# A minibinder along the strands of a DUF4402 protein

The starting design is a 66-residue minibinder that lays its second strand against a bacterial DUF4402 domain-containing protein. None of these binders has been made or assayed: structures and outcomes alike are computed.

Target sequence: MSNKDKAETAPQNKKGKFNKAVIRLSALTVMSLASPAMAQSIACPQPLNFGDVITCGSAGTITITPNGGRSTTGCLSTASAPFSNGRCIITQSFPLRPIQITVSSPAAMTNGTSSMSVNNFNIITAAGGTSTTVTAPFVDVPIGASLNVGNPQASGLYNGTFTINAVLQ

Starting design: MSTITRERGTITLTATEPISAEILPPFDPRSRRERARMARYLRRNGYRDVSVRLLPSGRAEVIARR

The predicted pose of the binder on its target:
């Protein structure tokens, strides 16, 4: 049983024609660590996905907000493929401890030969910062960041990782 | 992937999670030839329902599904 309020931040279609079958809130199985309700856990049911990006001959930035919006600078544009903010969920049992939450920054992405940086990580619970302390049994952590796209930038699929730490003090 | 570490009464929960993006080739949206080239690229790479058109604003609208 949980009295937790859970803010769900789903990817949203910024253009109606653009988003027919692309935002699939497929049943992402929440990977709860299947302990009795008194255990501590962290799970991230939603990945940080910038989607498909089209370059334009100058460098630019793509930003995903923790609320699931996506924007670009300069002449960069995006295709209709899915995108999402990150989302992690931290739970703890009583008695409650203060939880220090930290998201790593910066991160790097690679397609095997070229790289891009990801910075400006921000989490809603940190009022735009990368670190905060919260005392609650259930903490929903929506995560945004900015991807820096160079010029030239090699095409292809880029992958990287981010790390979130929750220290129950 | 997540881990749990316990040390001196402190519990640390760590998750390392993916970040993904795909970079598509550049093109000039005002060039019909280049819009057609982008559409062919997307179809070749497994995208369906591909449309690349010039918007009145001068930006491109790219529709593609995988």
């Amino acid at each position: 049983m949980s009295n937790k309020d859970k803010a769900e931040t789903a990817p949203q279609n910024k253009k109606g024609k653009f988003n027919k079958a692309v935002i699939r809130l497929s049943a992402l199985t929440v990977m709860s660590l299947a302990s009795p309700a008194m255990a501590q856990s962290i799970a991230c049911p939603q990945p940080l996905n910038f989607g498909d990006v089209i370059t334009c001959g100058s460098a630019g930035t793509i930003t995903i907000t923790p609320n699931g919006g996506r924007s670009t600078t300069g002449c960069l544009s995006t295709a209709s493929a899915p995108f999402s903010n990150g989302r992690c969920i931290i739970t703890q049992s009583f008695p409650l401890r203060p939880i220090q939450i930290t998201v790593s920054s910066p991160a790097a992405m690679t397609n095997g030969t070229s790289s891009m940086s990801v910075n400006n990580f921000n989490i809603i619970t940190a009022a735009g910062g990368t670190s905060t302390t919260v005392t609650a049994p259930f903490v929903d952590v929506p995560i945004g960041a900015s991807l820096n796209v160079g010029n030239p930038q090699a095409s292809g699929l880029y992958n990287g990782t981010f790390t979130i730490n929750a220290v129950l003090q | 992937m997540s881990t749990i570490t316990r040390e001196r009464g402190t519990i640390t929960l760590t998750a390392t999670e993916p970040i993904s993006a795909e970079i598509l080739p550049p093109f000039d949206p005002r060039s019909r030839r280049e819009r057609a080239r982008m559409a062919r690229y997307l179809r070749r790479n497994g995208y369906r329902d591909v449309s690349v058109r010039l918007l009145p604003s001068g930006r491109a609208e790219v529709i593609a599904r995988r």

Binder residues 11 to 23 form backbone hydrogen bonds along the target from Leu168 back to Gly156, and residues 20 to 24 also pair with its Leu48–Val53 stretch. The binder's fourth strand and tail lie near target Leu76–Ser80. Each mutant is built on and compared with the incumbent, the best design so far, and its substitutions are carried forward only if it takes that place.

## The tail and the pairing strand

What does A64V do in the binder's tail?

Prediction: Affinity rises, making this mutant the incumbent. Val64 keeps alanine's backbone hydrogen bond to target Ser80 and also rests against Ala81. That added nonpolar contact may explain the gain.

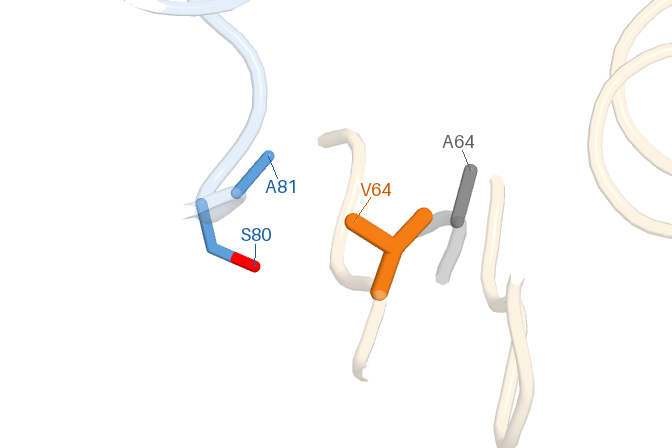
A64V beside target Ser80 and Ala81, with the old side chain gray, the new one orange and target residues blue. The close-ups each come from a single predicted structure, whose polar contacts are dashed; the text goes by what most predictions agree on, which may be fewer bonds.

How do T14V, I19Q and S20T in the second strand fare with I63Q in the fourth?

Prediction: The mutant scores far below the incumbent. Position 19 loses its hydrophobic seat among target Leu48, Phe50 and Phe162, while positions 20 and 63 also disengage. Residue 14 leaves target Asn165 to pair with Gly51 and Val53, suggesting that the strand has slipped out of register. No single substitution can be blamed.

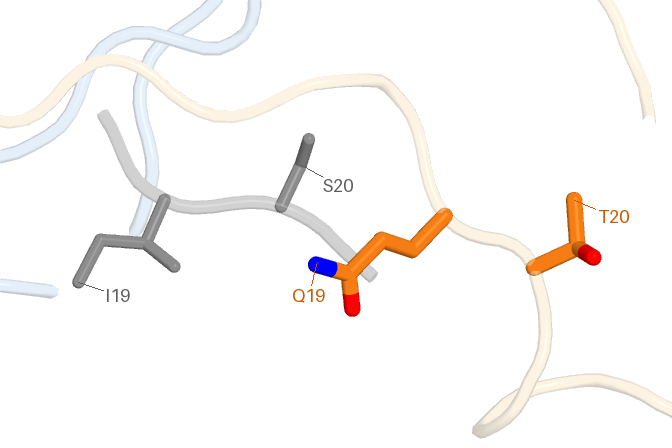
I19Q and S20T, with the old binder laid onto the new pose and no target residue close enough to draw.

What follows from E17Q, R59K, V62A and V64T?

Prediction: They are expected to reduce affinity. Gln17 adds a hydrogen bond to the backbone of target Cys44, but Lys59 loses arginine's bond to target Leu76. Ala62 no longer reaches target Ile54, and Thr64 leaves Ala81. Together these losses plausibly outweigh the new bond.

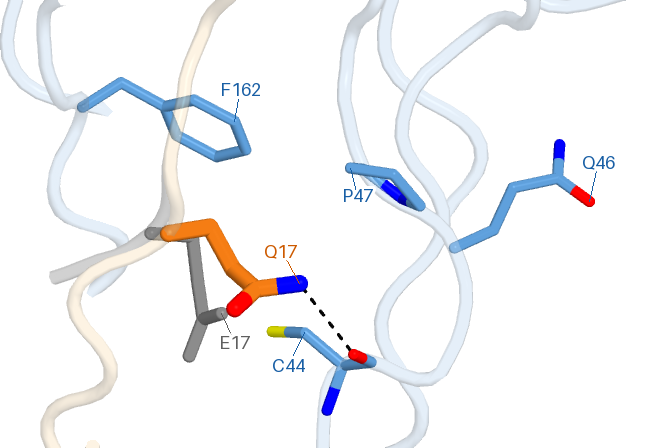
E17Q with target Cys44, Gln46, Pro47 and Phe162.

What about A21V in the strand with F27M in the following loop?

Prediction: This pair scores above the incumbent and replaces it. Ala21 offered only backbone pairing, whereas Val21 also nestles among target Phe50, Val53, Met109, Leu147 and Tyr158. Phe27 merely grazed target Ile54, but flexible Met27 settles against it and pairs with the Thr55 backbone. Either substitution could be responsible.

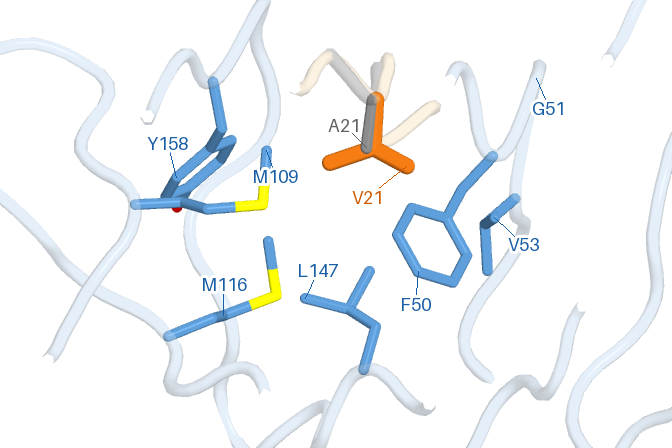
A21V among target Phe50, Val53, Met109, Leu147 and Tyr158.

## The loops and neighbouring strands

How does L24E, just beyond the second strand, affect the complex?

Prediction: Affinity falls sharply, and the binder adopts a different pose. Leu24 lay against target Asp52 and Ile54 and paired with Val53, whereas Glu24 holds no lasting contact. A carboxylate probably suits neither the acidic neighbour nor the hydrophobic one.

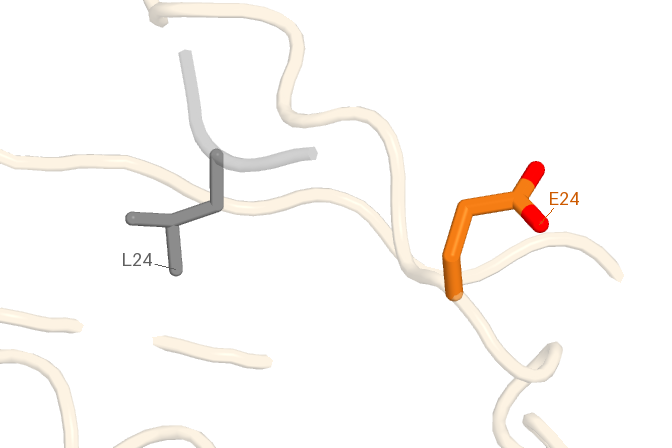
L24E, with the old binder laid onto the new pose and no target residue near enough to show.

What happens with S2I and I11M in the first and second strands?

Prediction: The mutant scores about level with the incumbent. Ile2 leans on target Ile42, which serine only brushed. Met11 trades side-chain contact with target Arg97 for Leu168 and preserves the backbone pairing, so gains and losses may cancel.

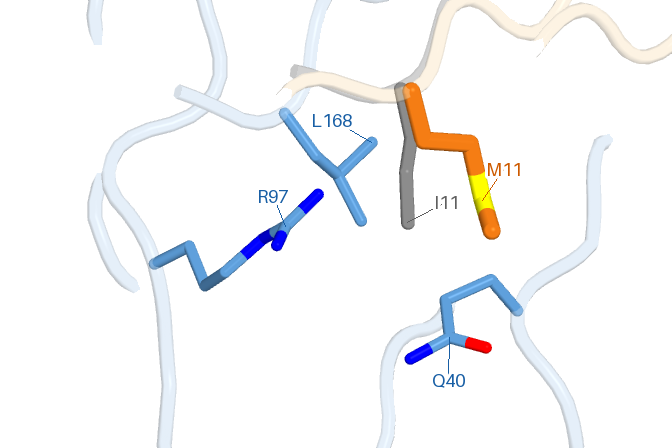
I11M with target Gln40, Arg97 and Leu168.

How do I11H, T14I, P25R and V62W fare together?

Prediction: Affinity falls. His11 gives up isoleucine's contacts with target Gln40 and Arg97, and Ile14 lacks the hydroxyl that bonded to target Asn165. Arg25, like proline, hardly engages the target. Trp62 adds backbone pairing with target Thr78, apparently too little to compensate.

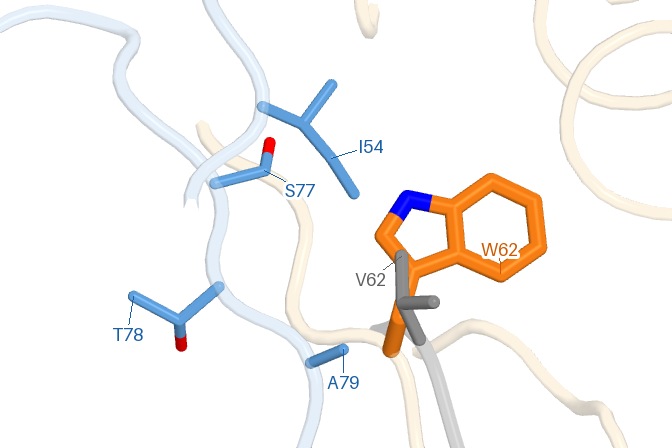
V62W with target Ile54, Ser77, Thr78 and Ala79.

What comes of I4V in the first strand and A60W in the fourth?

Prediction: A large reduction in affinity is expected. Val4 loses a faint contact with target Gln40. Trp60 presses against target Ile54 and Ser77, but alanine's backbone bond to Ser77 disappears. Binder Met27 also loses Ile54, suggesting that the bulky ring displaces an existing partner.

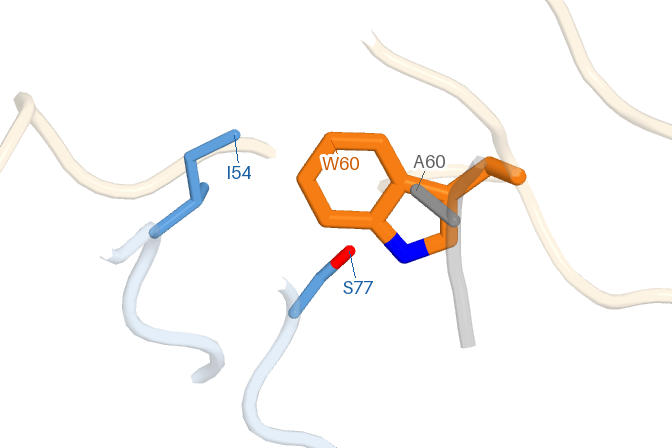
A60W beside target Ile54 and Ser77.

What do A15S and V21A do along the pairing strand?

Prediction: Affinity is essentially unchanged. Ser15 keeps alanine's contacts with target Ile42 and Ile164. Ala21 surrenders valine's hydrophobic contacts yet remains paired with target Tyr158. Unless serine masks a loss, this suggests that F27M supplied much of the earlier gain.

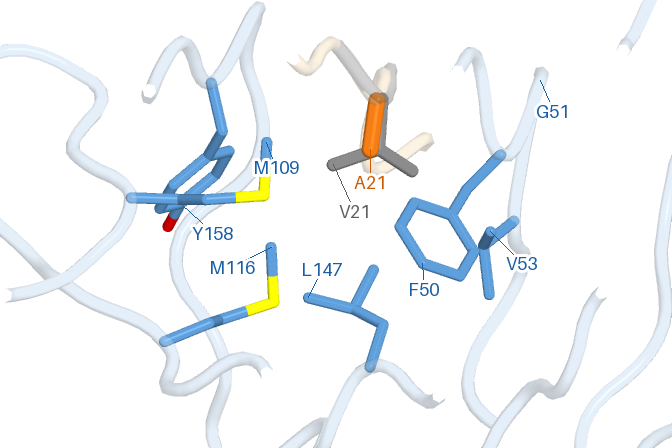
V21A among target Phe50, Val53, Met109, Leu147 and Tyr158.

## Strand side chains and the adjoining loop

How does the loop substitution P26T fare alone?

Prediction: It scores about the same as the incumbent. Proline only skimmed target Thr55, while threonine hydrogen-bonds to it and also meets Cys56. The added contacts bring no clear benefit, perhaps because the loop loses proline's rigidity.

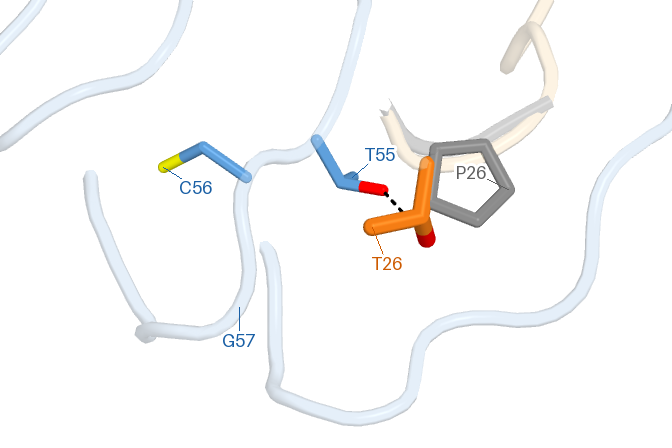
P26T with target Thr55, Cys56 and Gly57.

What if P26T comes with G9D, A15S and E22L?

Prediction: The combination is expected to enhance affinity and becomes the incumbent. Asp9 retains glycine's backbone bond to target Arg97, Ser15 keeps alanine's contacts, and Thr26 again engages target Thr55 and Cys56. Leu22 maintains the strand pairing, adds contact with target Gly156 and removes a negative charge beside Asp52. That relief is a plausible cause, though E22L is not isolated.

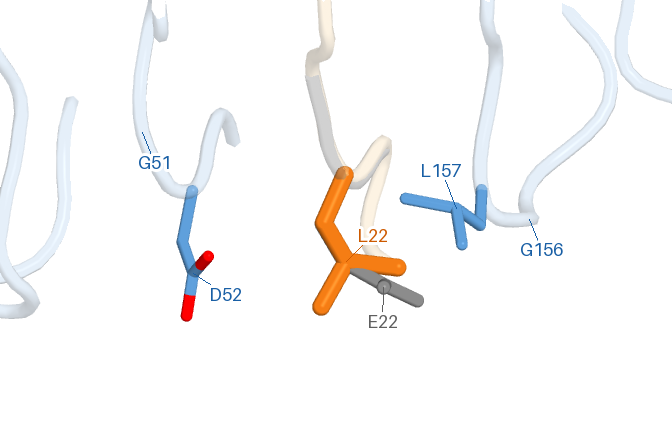
E22L with target Gly51, Asp52, Gly156 and Leu157.

What is the effect of P29N, farther along the loop?

Prediction: Affinity drops steeply. Pro29 lightly touched target Cys56 and Ser77, and Asn29 has no stable partner. So small a contact loss hardly explains the result; proline may instead hold the loop in a useful shape.

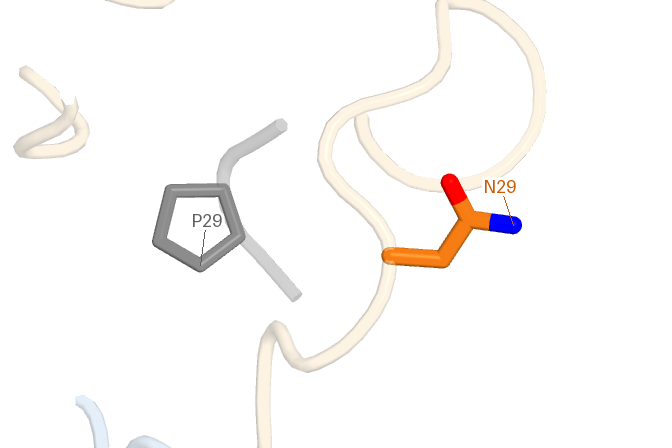
P29N, with the old binder laid onto the new pose and no target residue within drawing range.

How do T10I, L13M and I19E in the second strand combine with I63M?

Prediction: Affinity holds roughly steady. Ile10 loosens contact with target Val167, Met13 exchanges target Leu168 for Ala166, and Met63 sits closer against target Ser80. Glu19 loses target Phe50, Phe121 and Phe162, but stays paired with Gly160 and hydrogen-bonds to Ser105 and the Thr161 backbone. These polar partners may make a charge tolerable at a largely hydrophobic site.

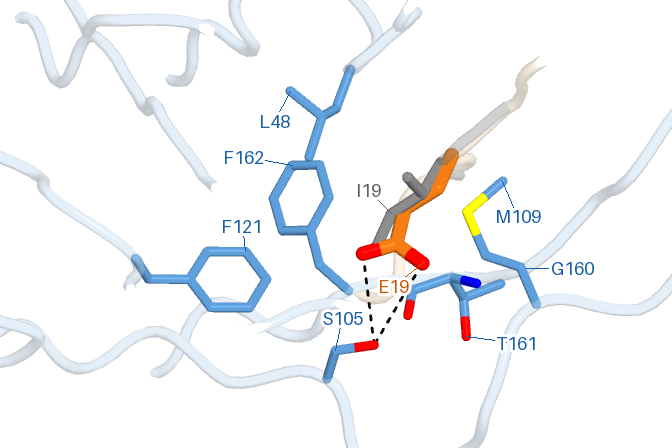
I19E with target Leu48, Ser105, Met109, Phe121, Thr161 and Phe162.

## The outer strands and the strand–loop junction

What results from R53T in the third strand with V64A in the tail?

Prediction: Affinity rises, and the mutant takes over as incumbent. Neither arginine nor threonine at binder position 53 holds on to the target, so any effect there is presumably indirect. Ala64 exchanges valine's side-chain contact for backbone pairing with target Ser80 and Ala81. Since valine earlier scored above alanine, the preference here may depend on the surrounding design.

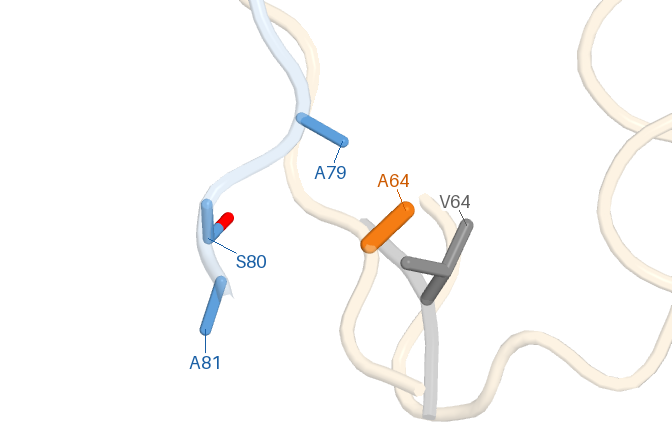
V64A with target Ala79, Ser80 and Ala81.

How do L22Y and I23L fare where the strand becomes a loop?

Prediction: The mutant scores below the incumbent. Tyr22 has the same partners as leucine, while Leu23 shifts from target Val53 to Thr55. Binder Leu24 also loses side-chain contact with target Asp52 and Val53, so the altered shapes may loosen this junction.

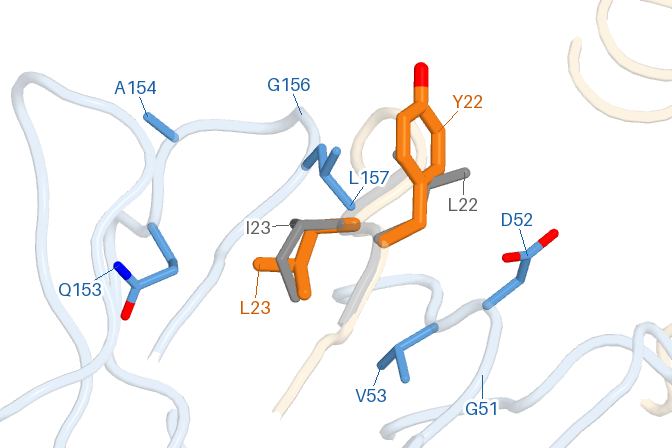
I23L and L22Y with target Asp52, Val53, Gln153, Gly156 and Leu157.

What does P25I do in the same loop?

Prediction: It is expected to reduce affinity. Both residues merely skirt target Ile54, Thr55 and Ser155, but binder Ile23, Leu24 and Pro29 lose contact with target Gln153, Asp52 and Cys56, respectively. Proline probably helps position its neighbours, which would also fit the decline in the mutant containing P25R.

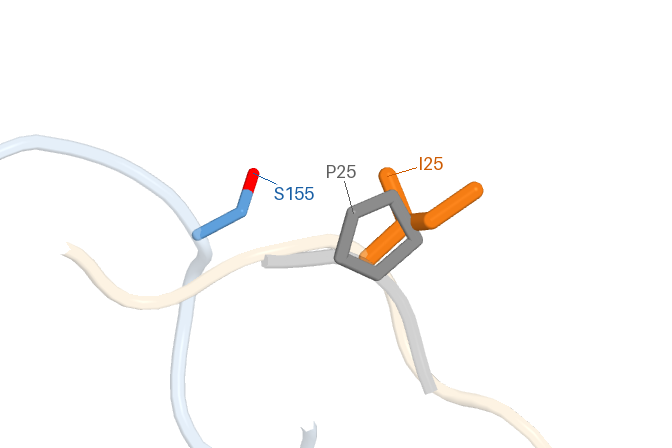
P25I near target Ser155.

What happens when L22R is paired with R59Y in the fourth strand?

Prediction: Affinity falls. Arg22 loses target Gly156 and forms no salt bridge with Asp52, despite their opposite charges. Tyr59 keeps a hydrogen bond to target Gly74 and lies against Cys75, but forfeits arginine's bonds to Thr72 and Leu76. Either change could contribute.

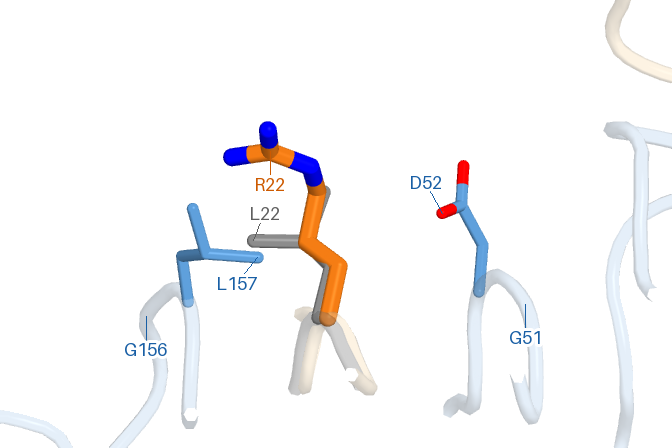
L22R with target Gly51, Asp52, Gly156 and Leu157.

How do T10V in the strand and M27F in the loop fare?

Prediction: The pair scores far below the incumbent. Position 10 remains marginal, near target Val167. Phe27 keeps methionine's contacts with target Ile54 and Thr55, although binder Ile23 and Leu24 lose some of theirs. The contacts do not explain so large a drop, but a poorer fit for the rigid ring would agree with the earlier gain involving F27M.

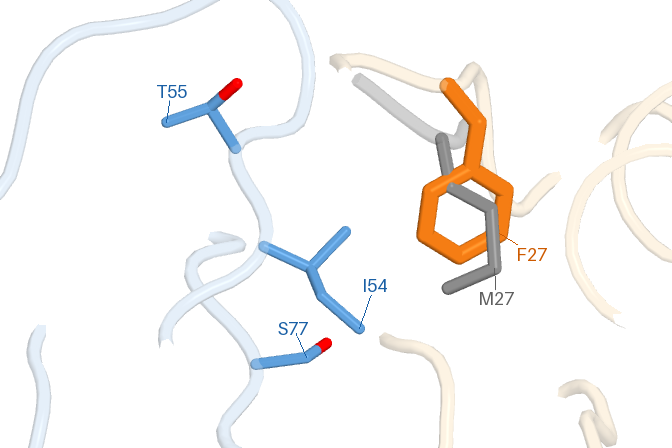
M27F with target Ile54, Thr55 and Ser77.

## What this target wants

The best design overall is the mutant made with R53T and V64A. It differs from the start by G9D, A15S, A21V, E22L, P26T, F27M and R53T. It has a confidently modelled interface and scores far above the starting design in predicted binding.

Final design: MSTITRERDTITLTSTEPISVLILPTMDPRSRRERARMARYLRRNGYRDVSVTLLPSGRAEVIARR

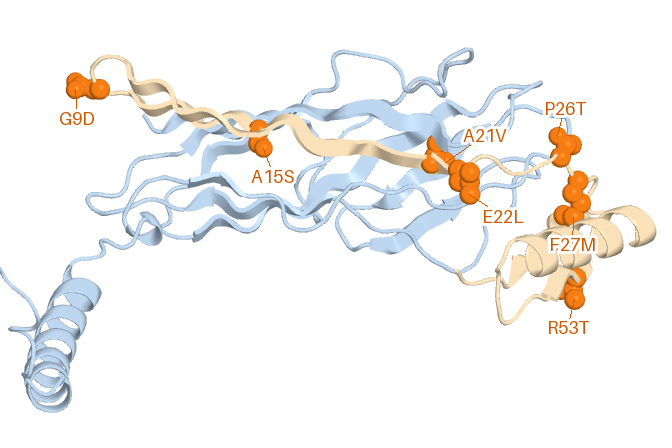
The whole final complex, with the target pale blue, the binder pale orange and side chains that differ from the start as orange spheres.

The predictions favor a binder strand that stays paired in register from Ile11 through Leu22, with Ile23 and Leu24 continuing the backbone bonds. Hydrophobic side chains at 11, 13, 19 and 21 cover the target beside it, though mutants with Glu19 or Ala21 can hold level.

Around target Asp52–Cys56, they favor Leu24, prolines at 25 and 29, and, on evidence from combined substitutions, Leu22, Ile23 and flexible Met27. The best design also keeps polar partners: Thr14 for target Asn165, Arg59 for target Thr72, Gly74 and Leu76, and Tyr47 and Arg66 for target Asp52. Position 64 bonds through its backbone and accepts alanine or valine.

The clearest changes to avoid are an acid at 24 and the loss of either of those prolines. Bulky rings at 27 and 60 are also suspect, although neither was tried alone.